Scientist: How does a nanobody grip helices that mix acidic, basic and hydrophobic side chains? That is the problem posed by this bacterial HEPN domain-containing protein.

Target: MGRHRGRPRQTELRRAVSAAYYAIFHVLAACGANLLVGTTRAHRSQPAWRQTYRSLEHRQAKNQCNIRQVMNRFPADIQAFGEQFVAMQVRRHEADYDPLATFSRSTVQQWIDETEKVIDLFQKTQRLDRCAFAVFVLFKLRR

Starting nanobody: EVQLVESGGGLVQAGGSLRLSCVASGISFRSYHNAWYRQPPGNERDWVATILARGYFYADSVKGRFTVSRDNAKNTLYLQMNSLEPEDTATYYCWDQRRQIWGQGTLVTVSS

Computed backbone of the complex, before any changes:
């Protein structure tokens, strides 16, 4: 137990960044599964729900959230969700794979707080808008 | 080309005020996430304030003294800094999350 604050704190901060990204990722995956398959066990196929939930792909979702022409058509709170999703994915990649990256506690806490706020606002948007967004990020649409 | 340009930095005595501006060229500030960061001499860039479509956040060290605002008609992000302290000395950078871009920075020096 001779470890001092430096190394455990960076490991802890890296895990926190990754956790914040997976929180917003799981919110989006659940949004898609709930809206396309159904929210209640009595009225949905559990295997279809699980398959839809697991169909969200990190890279594709990021690419779709970067398509400004389409994203501009969504309400502000959904646009902010997409922007936060992209930013947190980039940050998670650094936290998971860049051994030279360093993170300050105040900045990581801010990213967590922003992510929580963005998720809260997203979940309060109109169901129809969230459904359209979930379809857009889950499926690469032509045209 | 999309660029962010900060201005309004300078030398100010402790207790004084400055207003920083960040002007976006070639784009509209219809971003839903803009922020200010600062890098003190010899230290890492650290978060200062964020403005969302709805709501804003401030670092504990600047709460009550700094105010972030955005004027989309002028494509400008602002940071009003009051009651400045020597520890606020840093290069201040604006951030646009939608485009994942930084400005070039503006130096603020607070003397006692």
């Amino acid at each position: 137990m001779g470890r001092h604050r430096g190394r455990p704190r960076q490991t802890e901060l890296r895990r926190a960044v990754s956790a914040a990204y997976y929180a917003i990722f799981h919110v989006l995956a659940a949004c898609g599964a709930n809206l396309l398959v159904g929210t209640t066990r009595a009225h949905r196929s559990q295997p279809a729900w699980r398959q839809t939930y697991r169909s969200l792909e990190h890279r594709q979702a990021k690419n779709q959230c970067n398509i400004r022409q389409v994203m501009n058509r969504f309400p502000a709170d959904i646009q902010a969700f997409g922007e936060q999703f992209v930013a947190m994915q980039v940050r998670r990649h650094e936290a998971d794979y860049d051994p030279l990256a360093t993170f300050s506690r105040s900045t990581v806490q801010q990213w967590i707080d922003e992510t929580e706020k963005v998720i809260d606002l997203f979940q309060k948007t109109q169901r129809l808008d969230r459904c359209a967004f979930a379809v857009f990020v889950l499926f690469k649409l032509r045209r | 080309e999309v660029q962010l340009v900060e201005s309004g930095g300078g030398l100010v005595q402790a207790g004084g005020s400055l207003r920083l501006s960040c002007v976006a060229s070639g784009i509209s500030f219809r971003s839903y996430h803009n922020a200010w960061y600062r890098q003190p001499p010899g230290n890492e860039r650290d978060w200062v304030a964020t403005i969302l479509a709805r709501g804003y956040f401030y670092a504990d060290s600047v709460k009550g003294r700094f105010t972030v605002s955005r004027d989309n008609a002028k494509n400008t992000l602002y940071l009003q800094m009051n009651s400045l302290e020597p520890e606020d000395t840093a290069t201040y950078y604006c951030w646009d999350q939608r485009r994942q871009i930084w400005g070039q920075g503006t130096l603020v020096t607070v003397s006692s």

Colleague: Any effect on binding here is estimated from computed structures and has not been tested experimentally. Numbering runs sequentially along each chain, without an antibody scheme.

Scientist: The binder's CDR2 residue Phe57 rests against target Asp113, Glu114 and Lys117. Would p.Phe57Tyr outcompete the starting design?

Colleague: No, it is predicted to lose badly, and no reliable pose emerges. The added hydroxyl may not fit there.

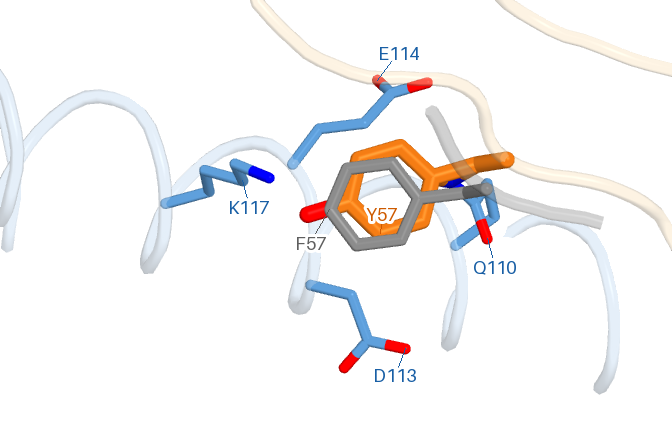
Close-up of p.Phe57Tyr by target Asp113, Glu114 and Lys117, with the old side chain gray, the new orange and target residues blue. These views use one predicted model apiece and draw its polar contacts as dashes; the text follows the consensus of the predictions, so the two can differ.

Scientist: Next door, Tyr56 makes no lasting target contact. Can I order p.Tyr56Glu without losing binding?

Colleague: Yes, predicted binding improves, so we keep it. Glu56 makes no lasting contact either, suggesting an indirect effect. Binder Gln100 gains target Val86 and Ala87, while binder Thr50 loses its hydrogen bond to target Gln110.

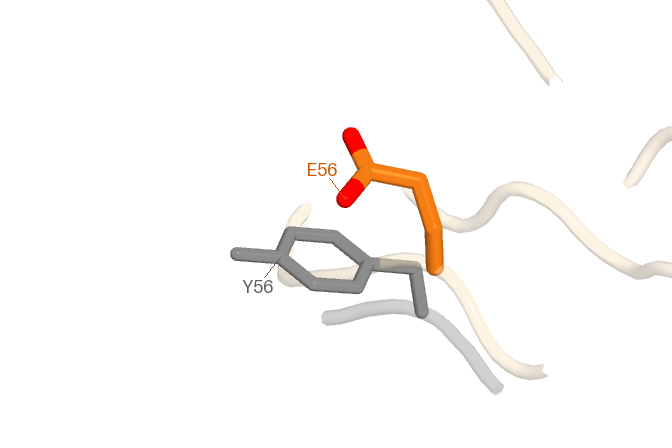
Close-up of p.Tyr56Glu, with no target residue near enough to draw.

Scientist: CDR3's Gln97 touches target Glu83 and Ala87 and hydrogen-bonds to Gln84. Any penalty from p.Gln97Lys?

Colleague: Yes, a large predicted penalty, with no dependable pose. Lysine may forfeit that bond and bring positive charge near target Arg91.

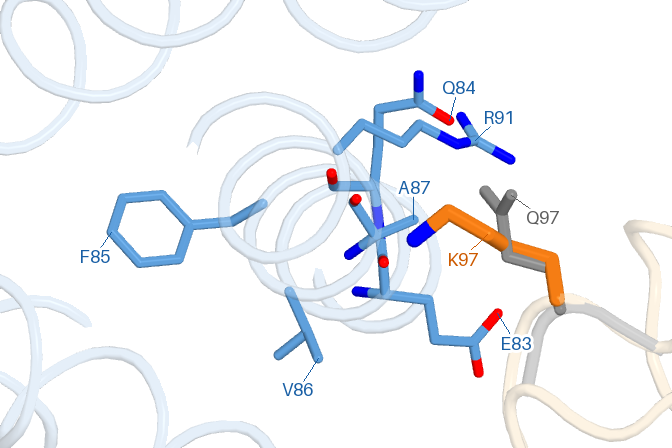
Here p.Gln97Lys is overlaid on the earlier pose, by target Glu83, Gln84 and Arg91.

Scientist: Would p.Gln97Trp with p.Gln100Lys, replacing that glutamine and the one against target Val86 and Ala87, beat the best design so far?

Colleague: No, it is expected to fall far behind, and its placement is uncertain. Bulk or charge could be responsible.

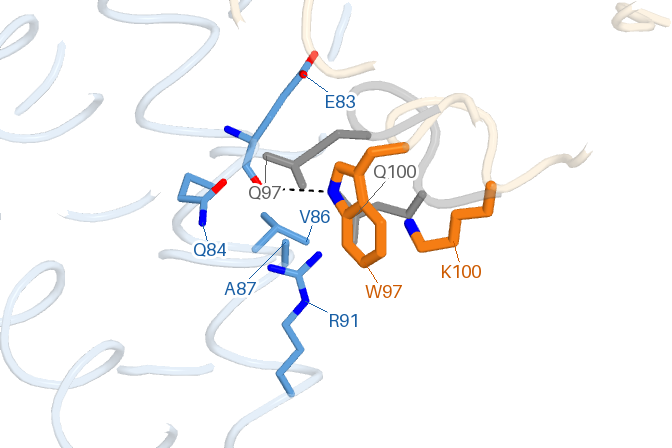
Close-up of p.Gln97Trp and p.Gln100Lys by target Glu83, Val86, Ala87 and Arg91.

Scientist: CDR3's Arg99 has no stable contact. Is p.Arg99Tyr safe to order?

Colleague: Yes, modelled binding improves, and it carries forward. Tyr99 lies against target Arg68, which probably prefers an aromatic neighbor to another positive charge.

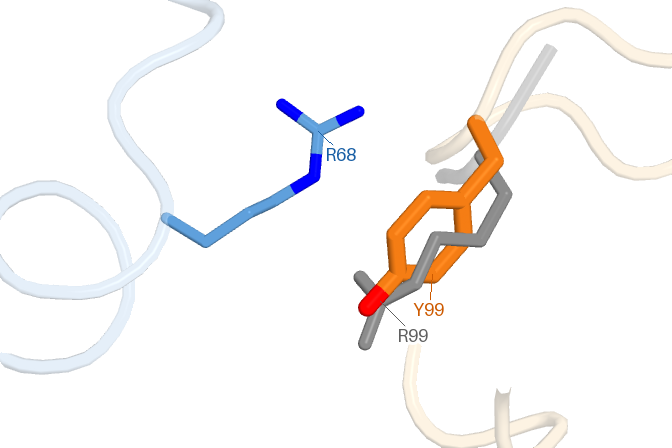
Close-up of p.Arg99Tyr by target Arg68.

Scientist: CDR2's Leu52 only grazes target Lys117. Any cost to p.Leu52Phe?

Colleague: Yes, a heavy computed cost. The ring reaches target Glu114 and Val118, but binder Tyr37, Glu44 and Gln100 lose contacts with target Trp111, Ser104 and Val86, respectively. Accommodating it may disturb this pose.

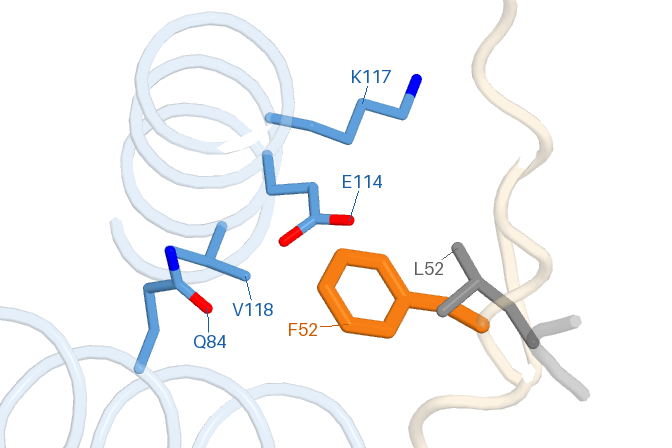
Close-up of p.Leu52Phe by target Glu114, Lys117 and Val118.

Scientist: Binder Gln97 still meets target Glu83, Gln84 and Ala87. With Tyr99 present, would p.Gln97Lys win?

Colleague: No, it is again predicted to lose heavily, without a credible pose. Tyr99 apparently does not make up for it.

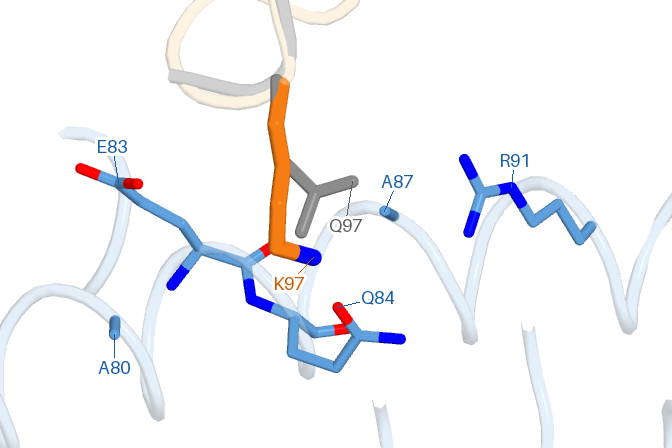
Here p.Gln97Lys is overlaid on the earlier pose, by target Gln84, Ala87 and Arg91.

Scientist: CDR2's Arg54 brushes target Asp77, and binder Tyr99 contacts target Arg68. Can I safely order p.Arg54Ser with p.Tyr99Arg?

Colleague: No, predicted binding drops sharply and the pose is unresolved. This undoes the helpful tyrosine substitution, so serine cannot be judged separately.

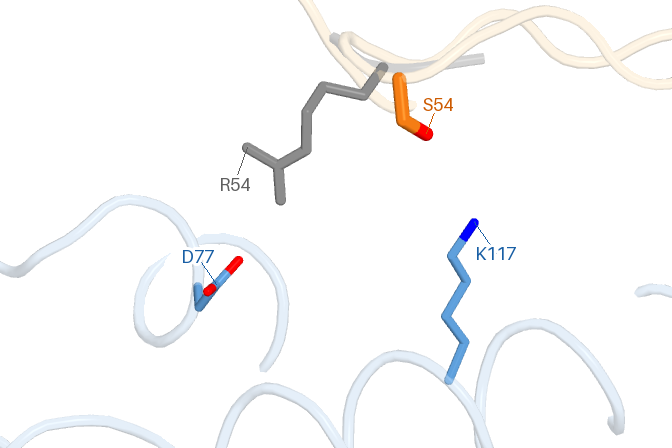
Here p.Arg54Ser is overlaid on the earlier pose, by target Asp77 and Lys117.

Scientist: Any penalty from pairing p.Arg54Ser with p.Phe57Val? Binder Phe57 now just skims target Gln110 and Lys117.

Colleague: None; it's a predicted bonus, and both stay. The pose shifts. Ser54 hydrogen-bonds to target Asp77 through backbone and side chain and touches Leu121, while Val57 nestles against Asp113, Glu114 and Lys117. Binder Tyr37 switches its hydrogen bond from target Trp111 to Gln110. Shorter side chains may let CDR2 sit closer, though neither earns the credit alone.

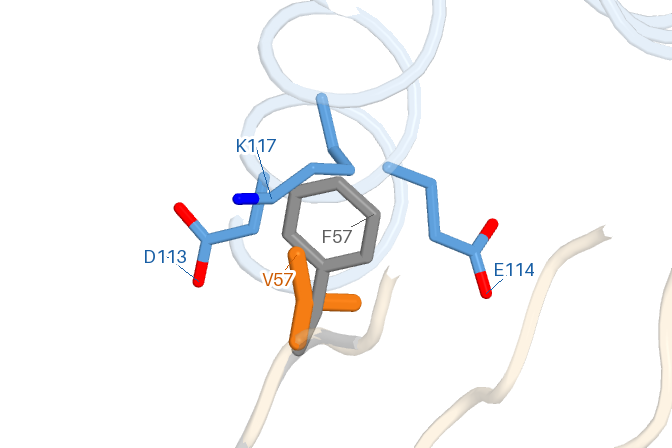
Close-up of p.Phe57Val by target Asp113, Glu114 and Lys117, with the old binder overlaid on the new pose.

Scientist: CDR1's Tyr32 touches target Ala76 and hydrogen-bonds to Gln79. Would p.Tyr32Lys outcompete the best design so far?

Colleague: Plausibly not; the predictions look evenly matched, so tyrosine stays. Lys32 hardly reaches Gln79, and binder Ser54 loses its backbone bond to target Asp77. The ring's contacts seem dispensable.

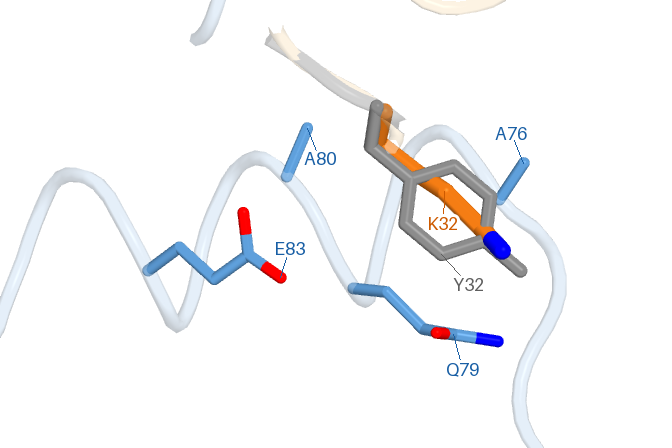
Close-up of p.Tyr32Lys by target Ala76 and Gln79.

Scientist: Can I order p.Val57Leu without worry, where the binder meets target Asp113, Glu114 and Lys117?

Colleague: No, expected binding falls steeply. Leucine touches the same residues, and Ser54's backbone bond to target Asp77 disappears. That bond also vanished harmlessly with Lys32, so the contacts don't explain this drop.

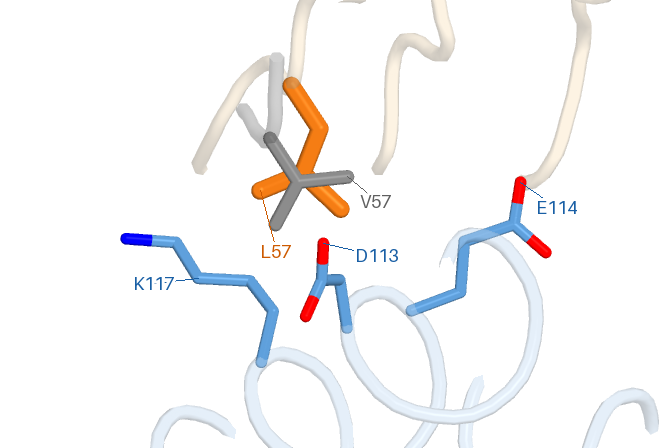
Close-up of p.Val57Leu by target Asp113, Glu114 and Lys117.

Scientist: Binder Leu52 now sits against target Lys117, Val118 and Leu121. Any penalty from p.Leu52His?

Colleague: Yes, a severe one is predicted, with no trustworthy pose. A polar ring probably suits this largely hydrophobic patch poorly.

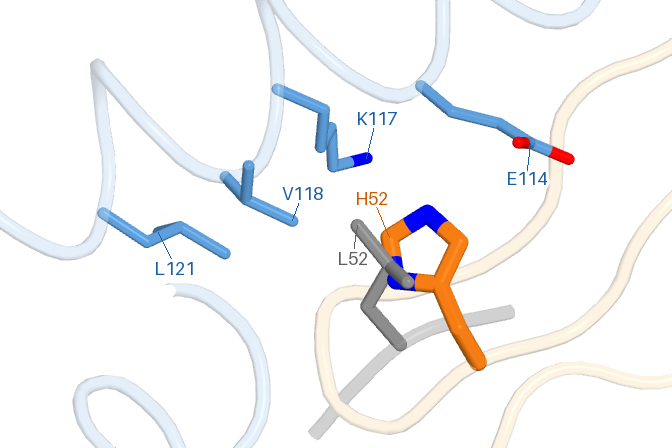
Close-up of p.Leu52His by target Lys117, Val118 and Leu121.

Scientist: Would p.Leu52Phe at that patch, plus p.Gln97Lys, come out ahead? Binder Gln97 now scarcely touches target Arg91.

Colleague: Yes, it is predicted to, and both are kept. Phe52 spans target Ala80, Glu114, Lys117, Val118 and Leu121. Lys97 sits near target Arg91, and binder Asp60 near target Asp113, both like-charge pairings. Each substitution hurt earlier; perhaps the shifted pose accommodates the ring and leaves glutamine little to lose. Their contributions cannot be separated.

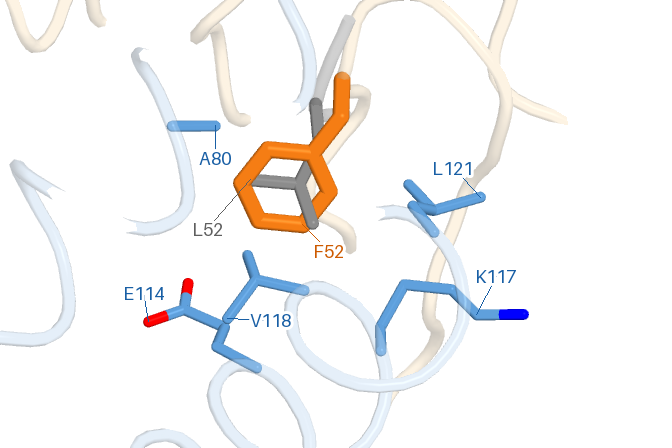
Close-up of p.Leu52Phe by target Ala80, Val118 and Leu121.

Scientist: CDR2's Thr50 hydrogen-bonds to target Glu114, and CDR3's Arg98 lies near target Arg68. Is p.Thr50His with p.Arg98Trp a safe order?

Colleague: No, modelled binding drops. His50 bonds to target Gln110 and Glu114, and Trp98 leans on Arg68, but binder Phe52 loses target Ala80 and Leu121, and binder Val57 loses Glu114. The added bulk may unseat CDR2.

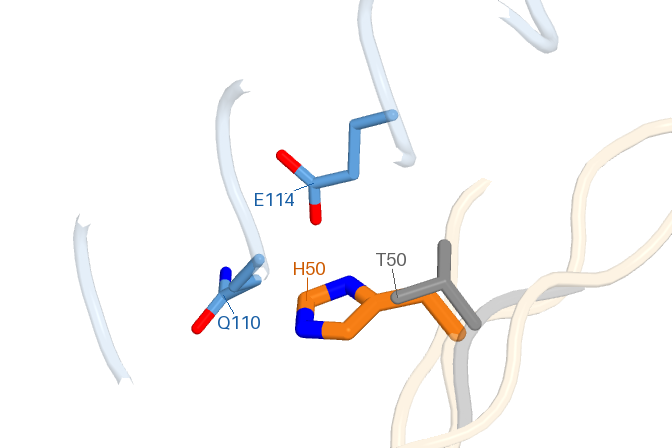
Close-up of p.Thr50His by target Gln110 and Glu114.

Scientist: Binder Tyr32 touches target Ala76, and binder Ser54 bonds to target Asp77. Any penalty from p.Tyr32Leu with p.Ser54Asn?

Colleague: None predicted, and no bonus either, so neither is adopted. Leu32 contacts target Ala76 and Gln79, while Asn54 keeps a side-chain bond to Asp77. They seem to do much the same jobs.

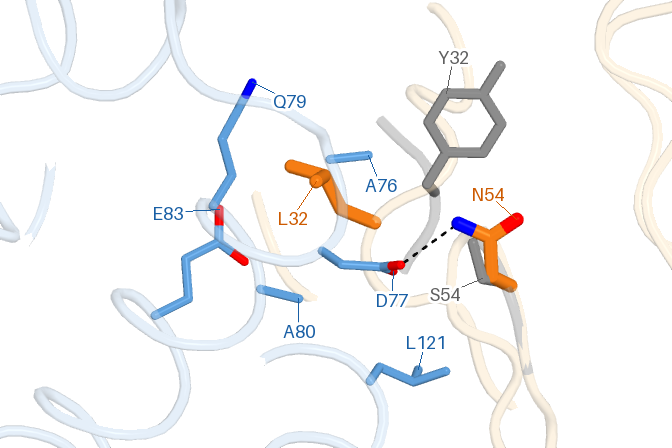
Close-up of p.Tyr32Leu and p.Ser54Asn by target Ala76, Asp77 and Gln79.

Scientist: Would p.Val57Tyr with p.Arg98His beat the best design so far? The valine contacts target Asp113, Glu114 and Lys117; the arginine neighbors target Arg68.

Colleague: No, it is predicted to trail badly, with no convincing pose. Tyr57 also fared poorly before, making it a suspect, but histidine may contribute.

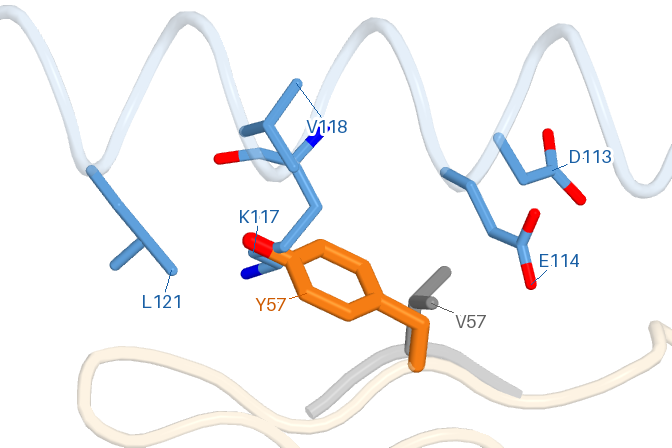
Here p.Val57Tyr is overlaid on the earlier pose, by target Asp113, Glu114 and Lys117.

Scientist: Binder Phe52 covers the patch around target Val118, and CDR2's Gly55 grazes target Leu121. Can I safely order p.Phe52Leu with p.Gly55Val?

Colleague: No, computed binding falls a long way. Leu52 contacts target Ala80 and Glu83 instead, while Val55 meets Asp77, Ala80 and Leu121. Valine may crowd the loop, or the ring may be missed.

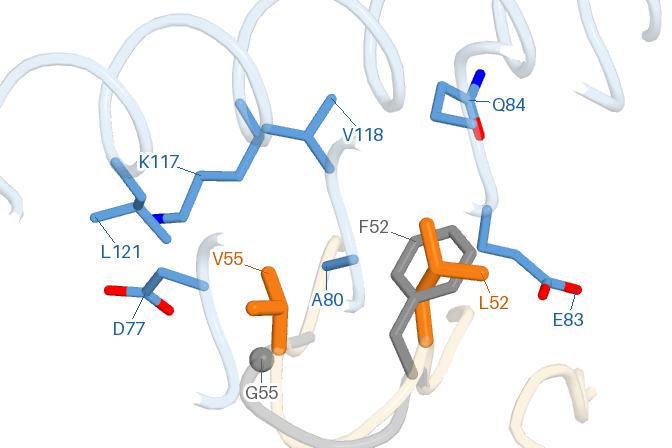
Close-up of p.Phe52Leu and p.Gly55Val by target Asp77, Ala80 and Leu121, with the old binder overlaid on the new pose.

Scientist: Which design is best overall?

Colleague: The one with p.Leu52Phe, p.Arg54Ser, p.Tyr56Glu, p.Phe57Val, p.Gln97Lys and p.Arg99Tyr. It is predicted to bind far better than the start, with a confidently modelled interface.

Final nanobody: EVQLVESGGGLVQAGGSLRLSCVASGISFRSYHNAWYRQPPGNERDWVATIFASGEVYADSVKGRFTVSRDNAKNTLYLQMNSLEPEDTATYYCWDKRYQIWGQGTLVTVSS

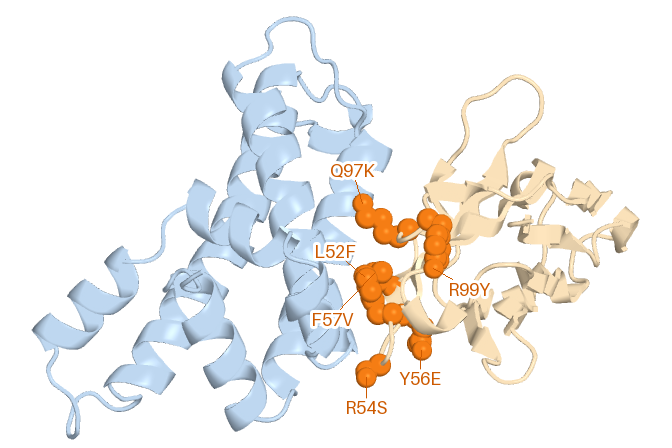
The final complex, with the target pale blue, the binder pale orange and side chains differing from the start as orange spheres.

Scientist: So what does this target want from a binder?

Colleague: The predictions favor an interface centered on CDR2: hydrophobic Phe52 over target Ala80, Val118 and Leu121, compact Val57 against Asp113, Glu114 and Lys117, and a short polar residue at binder position 54 bonding to Asp77. Binder Thr50, His33 and Tyr37 add hydrogen bonds to target Glu114, Glu83 and Gln110, respectively. Glu56 and Tyr99 help when introduced, though neither holds a steady final contact, and position 32 is tolerant.

They disfavor histidine at binder position 52, leucine or tyrosine at 57, and new contacts bought by displacing CDR2. Phe52 and Lys97 are favored only as a pair in the shifted pose, so neither should be assumed to help elsewhere.